The target is a DWNN domain-containing protein from asterids, possibly a single domain of it: MSIRFKFRSSVNFDTIEIDGGNPSISVSQLRSKILQQNNLKGVCHKDFDLVFFDHLTGQEYDDEEFRIPSGSSVIIKRVPAEPVPSPM

The starting nanobody, numbered sequentially like the target: EVQLVESGGGLVQAGGSLRLSCAASGFISGFTPITWYRQAPGKEREWVAAILSYGELVYADSVKGRFTISRDNSKNTVYLQMNSLKPEDTAVYYCNVIIIRPGERPRQYWGQGTQVTVSS

Co-folded model of the target and the binder:
């Protein structure tokens, strides 16, 4: 069970495996795996955030709990990180 | 708009069988992926069996050979036949439907769940 993905600037899709043979992966889980696999965990939320789109329909995956089905192709955009509010 | 209603749960002794149904209101195409999940008390929801977009059937290792997923498109219903039930199969069982179409936000639907209790 896998998801194909690419960053919008790339020409080729890569593949990421879904753990446990699961037929789907949540948007939040996919985000974590993409950041880990591409060594981006240290820079996420500082320099940029990731936004996911379905390649076939072009629709944004804006619900972190939505489950993306295995075999989907996902386009990833980098967007400017939102400012983090100060505690005080 | 889709509503899902699970039924067929109940109390059964270990080694017994149950058949769960997931009836959908509203249109679901034959290419819509459908997954059964279960959630036991204090545990995370886990997948059990699914019909993928092109009809492929997949099962979690813990249920392979005991559970069978099927669908009847004429009744807009998905079934889970559960045989050789074990106490560890005790959970609330949910069906999930995922719809991705051009021009529409990706959508998923969950039923309210049906309780399965397997006594030793």
């Amino acid at each position: 069970m896998s998801i194909r993905f690419k960053f919008r600037s790339s020409v080729n899709f890569d593949t990421i495996e879904i753990d446990g043979g699961n037929p789907s992966i949540s948007v939040s889980q996919l985000r974590s795996k993409i950041l880990q696999q591409n060594n981006l965990k240290g820079v996420c939320h500082k320099d940029f955030d990731l936004v996911f789109f379905d390649h076939l329909t072009g629709q944004e995956y804006d619900d972190e709990e939505f489950r993306i089905p295995s075999g989907s192709s996902v386009i990833i955009k980098r967007v400017p990180a939102e400012p983090v509010p100060s505690p005080m | 708009e889709v509503q899902l209603v699970e039924s067929g749960g109940g109390l059964v002794q270990a080694g017994g069988s149950l058949r769960l149904s997931c009836a959908a209101s509203g249109f679901i195409s034959g290419f819509t992926p459908i997954t059964w999940y279960r959630q036991a008390p204090g545990k995370e929801r886990e997948w059990v069996a699914a019909i993928l977009s092109y009809g492929e059937l997949v099962y979690a290792d813990s249920v392979k050979g005991r559970f069978t997923i099927s669908r009847d498109n004429s009744k807009n219903t998905v079934y889970l036949q559960m045989n050789s039930l074990k106490p560890e199969d005790t959970a609330v069982y949910y069906c999930n439907v995922i719809i991705i179409r051009p021009g529409e936000r990706p959508r998923q639907y969950w039923g309210q769940g049906t309780q399965v209790t397997v006594s030793s």

All structures and effects on binding described here come from computational prediction, not from experiments.

## Round 1

Y54G/Q108E is predicted to leave binding about the same, so the starting design remains the baseline. Binder position 54, in CDR2, makes no lasting contact as either tyrosine or glycine. In CDR3, Gln108 hydrogen-bonds to the backbone of target Glu65 and rests against Phe66. Glutamate gives up that bond but lies against target Phe66 and Arg67, whose positive charge may compensate. The binder's framework Tyr37 also loses its hydrogen bonds to target Ser24 and Arg67.

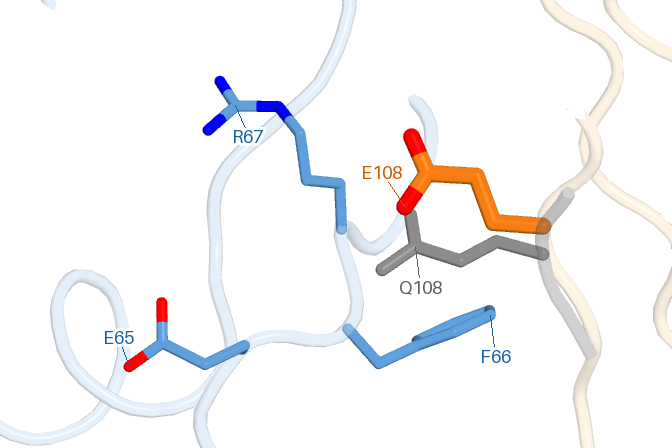
Q108E beside target Glu65, Phe66 and Arg67, with the old side chain gray, the new one orange and target residues blue. Dashes in these pictures mark polar contacts in a single prediction; the description keeps to bonds found in a majority of the models.

## Round 2

The CDR3 swaps E104N/R105N/Q108V are predicted to diminish binding sharply and are dropped. Binder Glu104 only grazes target Gln59, but Arg105 forms a salt bridge with target Asp62 that neutral asparagine cannot keep. Valine at 108 has no side-chain donor for the target's Glu65 backbone. Either loss could matter, though the variant has no reliable pose to check.

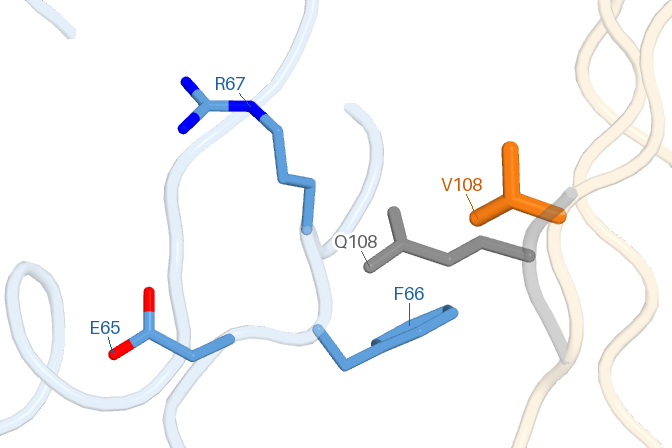
Q108V with target Glu65, Phe66 and Arg67.

## Round 3

With R101S/G103Q/P106M, again in CDR3, the prediction is diminished binding, and the baseline stands. Binder Arg101 and Gly103 only skim the target, whereas Pro106 nestles against its Gln59, Tyr61 and Phe66. Proline's rigid ring suits aromatic neighbors, and flexible methionine may loosen the loop. The variant cannot be placed with confidence, so this is only an inference.

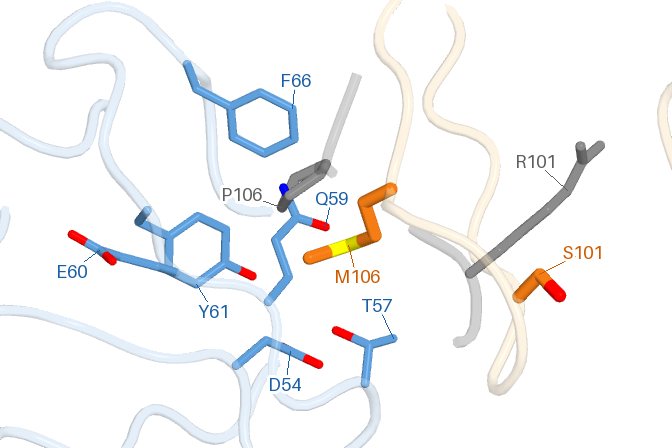
P106M and R101S near target Asp54, Thr57, Gln59, Glu60, Tyr61 and Phe66.

## Round 4

I98Q/P102R is predicted to boost binding and becomes the baseline. At CDR3 position 98, glutamine keeps isoleucine's contacts with target Phe66 and Pro69 but not Arg67. Binder Arg102 lies against target Thr57, as proline did, and adds a hydrogen bond to the backbone of Leu56, while binder Ile100 slips off Thr57. The new bond is a plausible source of the gain, but neither swap is tested alone.

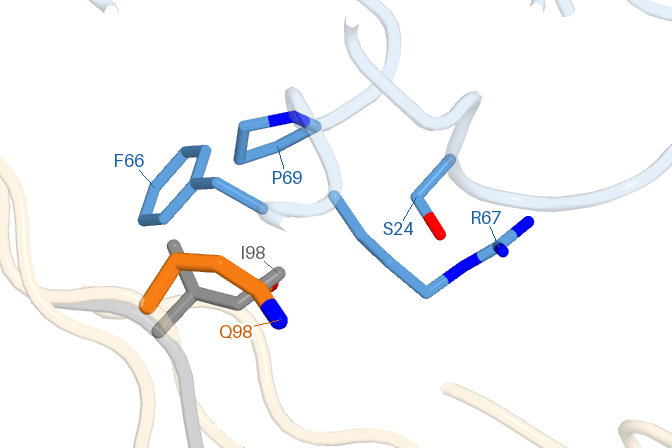
I98Q among target Ser24, Phe66, Arg67 and Pro69.

## Round 5

A steep fall in predicted binding follows I100L/R102P/P106A, which is discarded. No dependable pose emerges, but all these CDR3 swaps disturb existing contacts. Binder Ile100 fits against target Asp54, Tyr61, Phe66 and Pro69, and leucine branches differently. Proline at 102 cannot donate the bond to target Leu56, and alanine at 106 offers less surface to the target's aromatic rings.

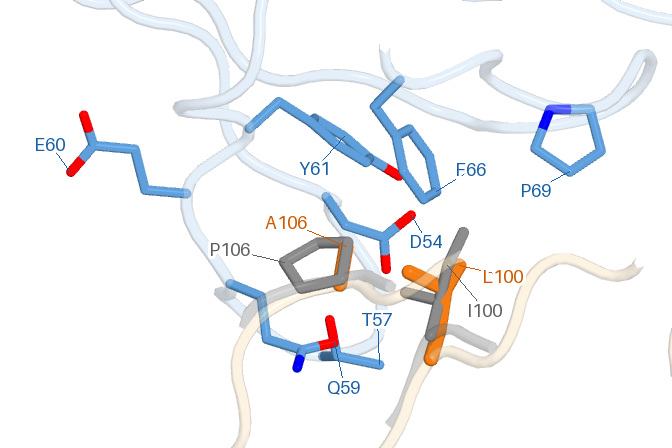
I100L and P106A with target Asp54, Thr57, Gln59, Glu60, Tyr61, Phe66 and Pro69.

## Round 6

S53I/R105P is expected to boost binding and is carried forward. In CDR2, Ser53 has no persistent contact, while isoleucine reaches target Pro69 and Gly71, plausibly covering exposed nonpolar surface. Binder Arg105 has already lost its salt bridge in this baseline and only brushes target Gln59 and Asp62, as proline does, so little seems to be sacrificed. Framework Trp47 also picks up target Met1.

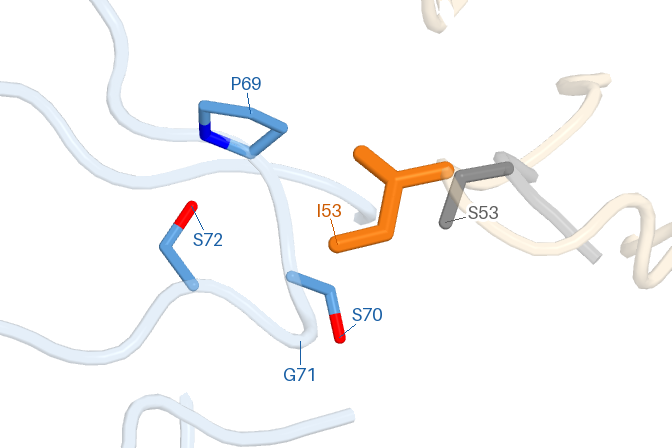
S53I next to target Pro69, Ser70, Gly71 and Ser72.

## Round 7

The model predicts that P33L/I53T boosts binding, making it the new baseline. In CDR1, Pro33 touches only target Pro69, while the longer leucine spans Pro23 and Pro69, a good nonpolar match. Binder Thr53 keeps target Pro69 but releases Gly71. Elsewhere, binder Trp47 trades target Met1 for a hydrogen bond to the Gly20 backbone, binder Gln98 shifts from target Pro69 to Arg67, and binder Ile100 leaves target Asp54. Leucine may drive the gain, though it is not isolated.

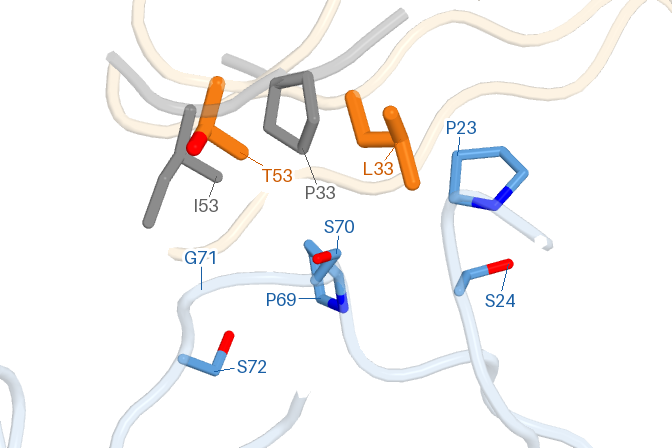
I53T and P33L with target Pro23, Ser24, Pro69, Ser70, Gly71 and Ser72.

## Round 8

F31R/R102N/E104S brings a predicted boost in binding and is kept. In CDR1, Phe31 hardly reaches target Ser72. Arginine hydrogen-bonds to that serine, lies along Leu56 and forms a salt bridge with Asp54, suiting a site that mixes charge with nonpolar surface.

Binder Asn102 gives up the bond to the target's Leu56 backbone, and Ser104, like glutamate, only grazes target Gln59. Binder Arg107 gains a salt bridge to target Asp62, while Trp47 and Gln108 lose bonds to the backbone of target Gly20 and Arg67, respectively. The new charge pairs likely outweigh these losses.

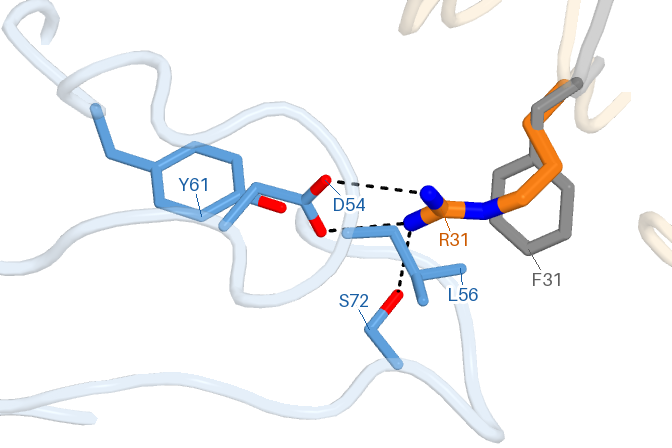
F31R with target Asp54, Leu56, Tyr61 and Ser72.

## Round 9

A50I/S104G/R107F is predicted to diminish binding severely and is not adopted. In CDR2, Ala50 sits against target Pro23, where isoleucine may be too bulky. Phenylalanine at binder position 107 cannot pair with target Asp62, and glycine at the peripheral position 104 could make CDR3 floppier. Without a trustworthy pose, these possibilities cannot be separated.

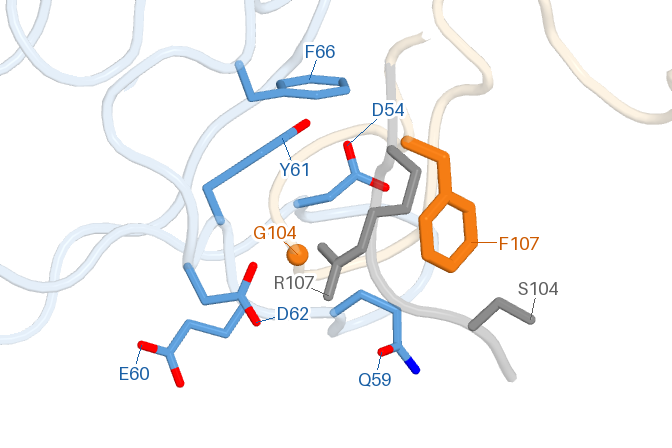
R107F and S104G, superimposed on the baseline pose, near target Asp54, Gln59, Glu60, Tyr61, Asp62 and Phe66.

## Round 10

Predicted binding diminishes greatly with I100L/Q108N, so the baseline holds. Binder Ile100, here touching target Asp54, Phe66 and Pro69, retains only Phe66 as leucine. Asn108, a carbon shorter than glutamine, loses both the bond to the target's Glu65 backbone and the Phe66 contact. Both swaps are chemically conservative, which suggests that shape and reach matter in this part of CDR3.

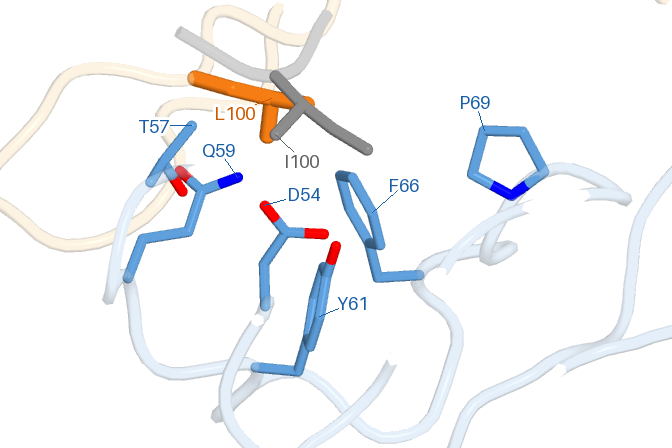
I100L among target Asp54, Thr57, Gln59, Tyr61, Phe66 and Pro69.

## Round 11

S104Y/Q108W is expected to diminish binding and is set aside. Binder Tyr104 skims target Gln59, just as serine does. Trp108 spreads over target Glu65, Phe66 and Arg67 but forfeits glutamine's backbone bond. Although binder Gln98 gains a bond to the target's Arg67 backbone, binder Tyr37, Trp47 and Ile100 lose their holds on target Arg67, Gly21 and Phe66, respectively. The large ring may be displacing its neighbors.

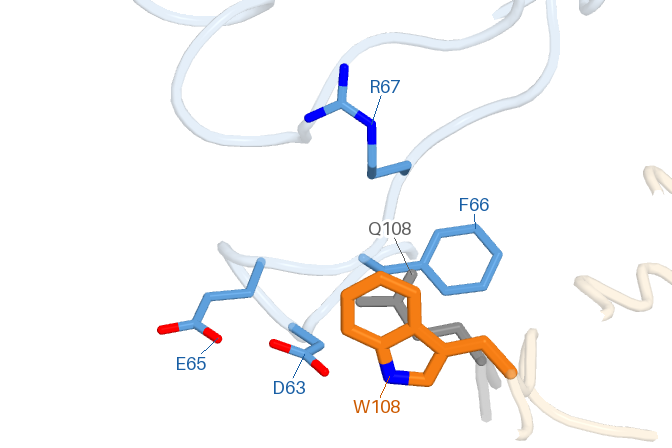
Q108W against target Asp63, Glu65, Phe66 and Arg67.

## Round 12

For T53W/Q108W, the model predicts diminished binding, and the baseline is unchanged. Binder Trp53 exchanges threonine's contact with target Pro69 for a hydrogen bond to the Ser70 backbone. Trp108 behaves as before: the bond to target Glu65 goes, and binder Gln98 bonds to the backbone of target Arg67 while binder Tyr37 releases that residue. The repeat casts suspicion on Trp108 without clearing Trp53.

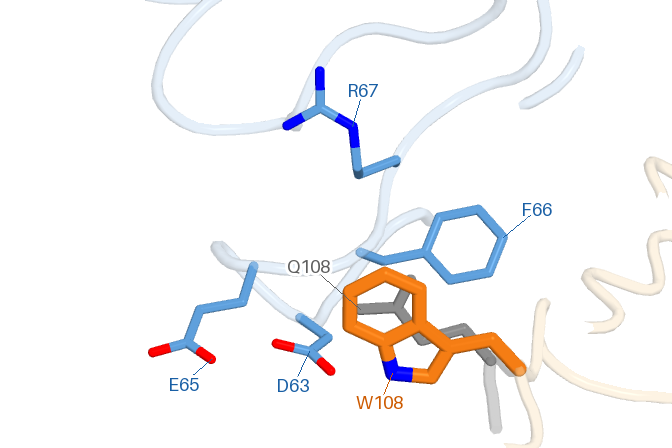
Q108W alongside target Asp63, Glu65, Phe66 and Arg67.

## Round 13

R31N/N102D is predicted to diminish binding and is not retained. Short, neutral Asn31 loses all of the binder arginine's contacts with target Asp54, Leu56 and Ser72. Binder position 102 stays marginal, though aspartate brings negative charge toward an already acidic surface. Binder Tyr37 regains its bond to target Ser24, apparently too little to compensate. The result supports a role for Arg31.

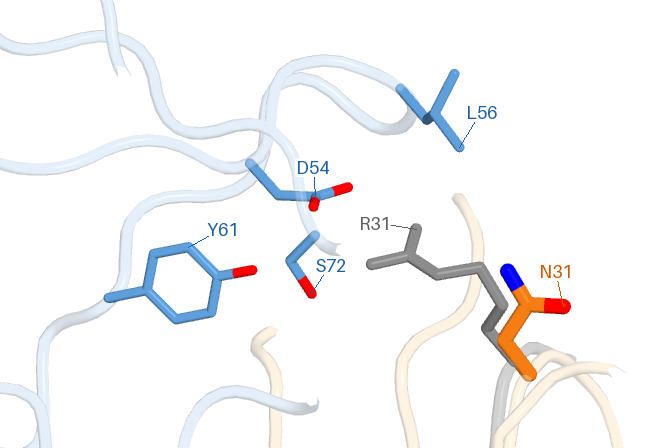
R31N with target Asp54, Leu56, Tyr61 and Ser72.

## Round 14

A50L/G103Y sharply diminishes predicted binding and is dropped, with no credible pose to inspect. As in round 9, a larger side chain replaces binder Ala50 against target Pro23, again suggesting limited room. However, binder Gly103, which only brushes target Gln59, may allow a CDR3 turn that tyrosine disfavors.

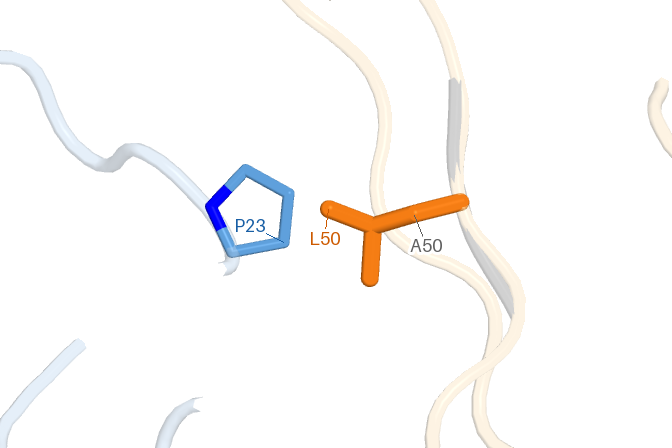
A50L beside target Pro23, with the variant superimposed on the baseline pose.

## Round 15

The CDR3 swaps R101T/P105H/R107M are expected to diminish binding, leaving the baseline in place. Binder position 101 remains peripheral as threonine. Met107 loses arginine's salt bridge to target Asp62 and only grazes Phe66. Binder His105 hydrogen-bonds to that aspartate, which proline cannot do, but this is probably a weaker substitute. Binder Arg31 also loses target Leu56 and Ser72.

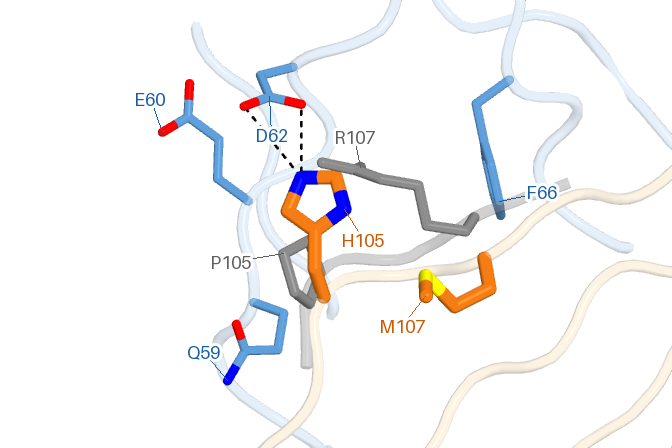
P105H and R107M near target Gln59, Glu60, Asp62 and Phe66.

## Round 16

L52F/Q98E/R101L is predicted to diminish binding heavily and is discarded. In CDR2, Leu52 fits against target Met1 and Pro23, which phenylalanine might crowd. Glu98 puts a charge where binder Gln98 meets target Phe66 and Arg67, and Leu101 removes a positive charge near the acidic loop of the target. The pose is too uncertain to identify the cause.

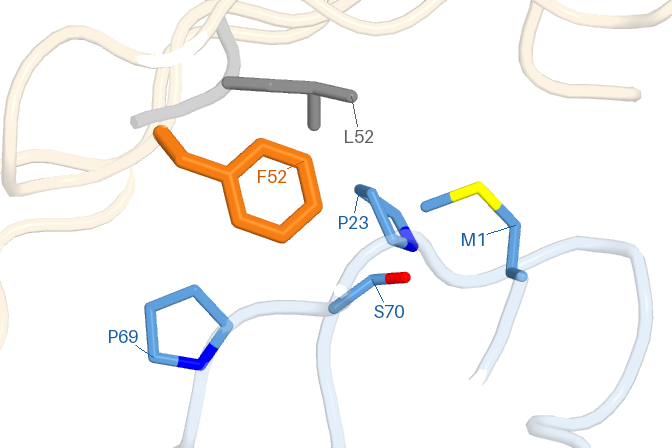
L52F with target Met1, Pro23, Pro69 and Ser70.

## The best design and what the target favors

The best design comes from round 8 and carries F31R/P33L/S53T/I98Q/P102N/E104S/R105P. It has a confidently modelled interface and is predicted to bind far better than the start: EVQLVESGGGLVQAGGSLRLSCAASGFISGRTLITWYRQAPGKEREWVAAILTYGELVYADSVKGRFTISRDNSKNTVYLQMNSLKPEDTAVYYCNVQIIRNGSPPRQYWGQGTQVTVSS

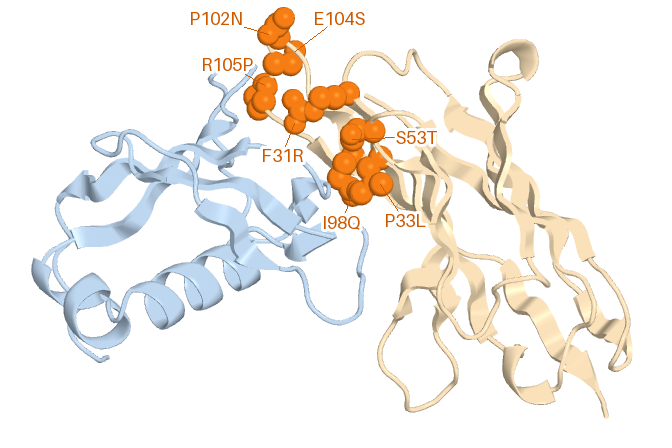
The final complex, with the target pale blue, the binder pale orange and side chains that differ from the start as orange spheres.

The predictions favor close nonpolar coverage of target Pro23, Phe66 and Pro69. On the binder, that means leucine at 33, isoleucine at 100, proline at 106, a small residue at 50 and a modest one such as threonine at 53. Binder Trp47, Leu52 and Val58 cover the target's Met1 and Gly21–Pro23 region.

Around this core, the model favors long polar side chains: binder Arg31 for target Asp54, Arg107 for target Asp62, and Gln108 for the target's Glu65 backbone, with glutamate at 108 tolerated in the starting design. Binder Gln98 and Tyr37 meet target Arg67. Binder positions 101 to 105 make little contact in the best design, but may still shape the loop.

The predictions argue against enlarging binder Ala50, putting leucine at 100, using a shorter or much bulkier residue at 108, and removing Arg31 or Arg107. Because every swap is tested alongside others, these preferences remain inferences from combined changes.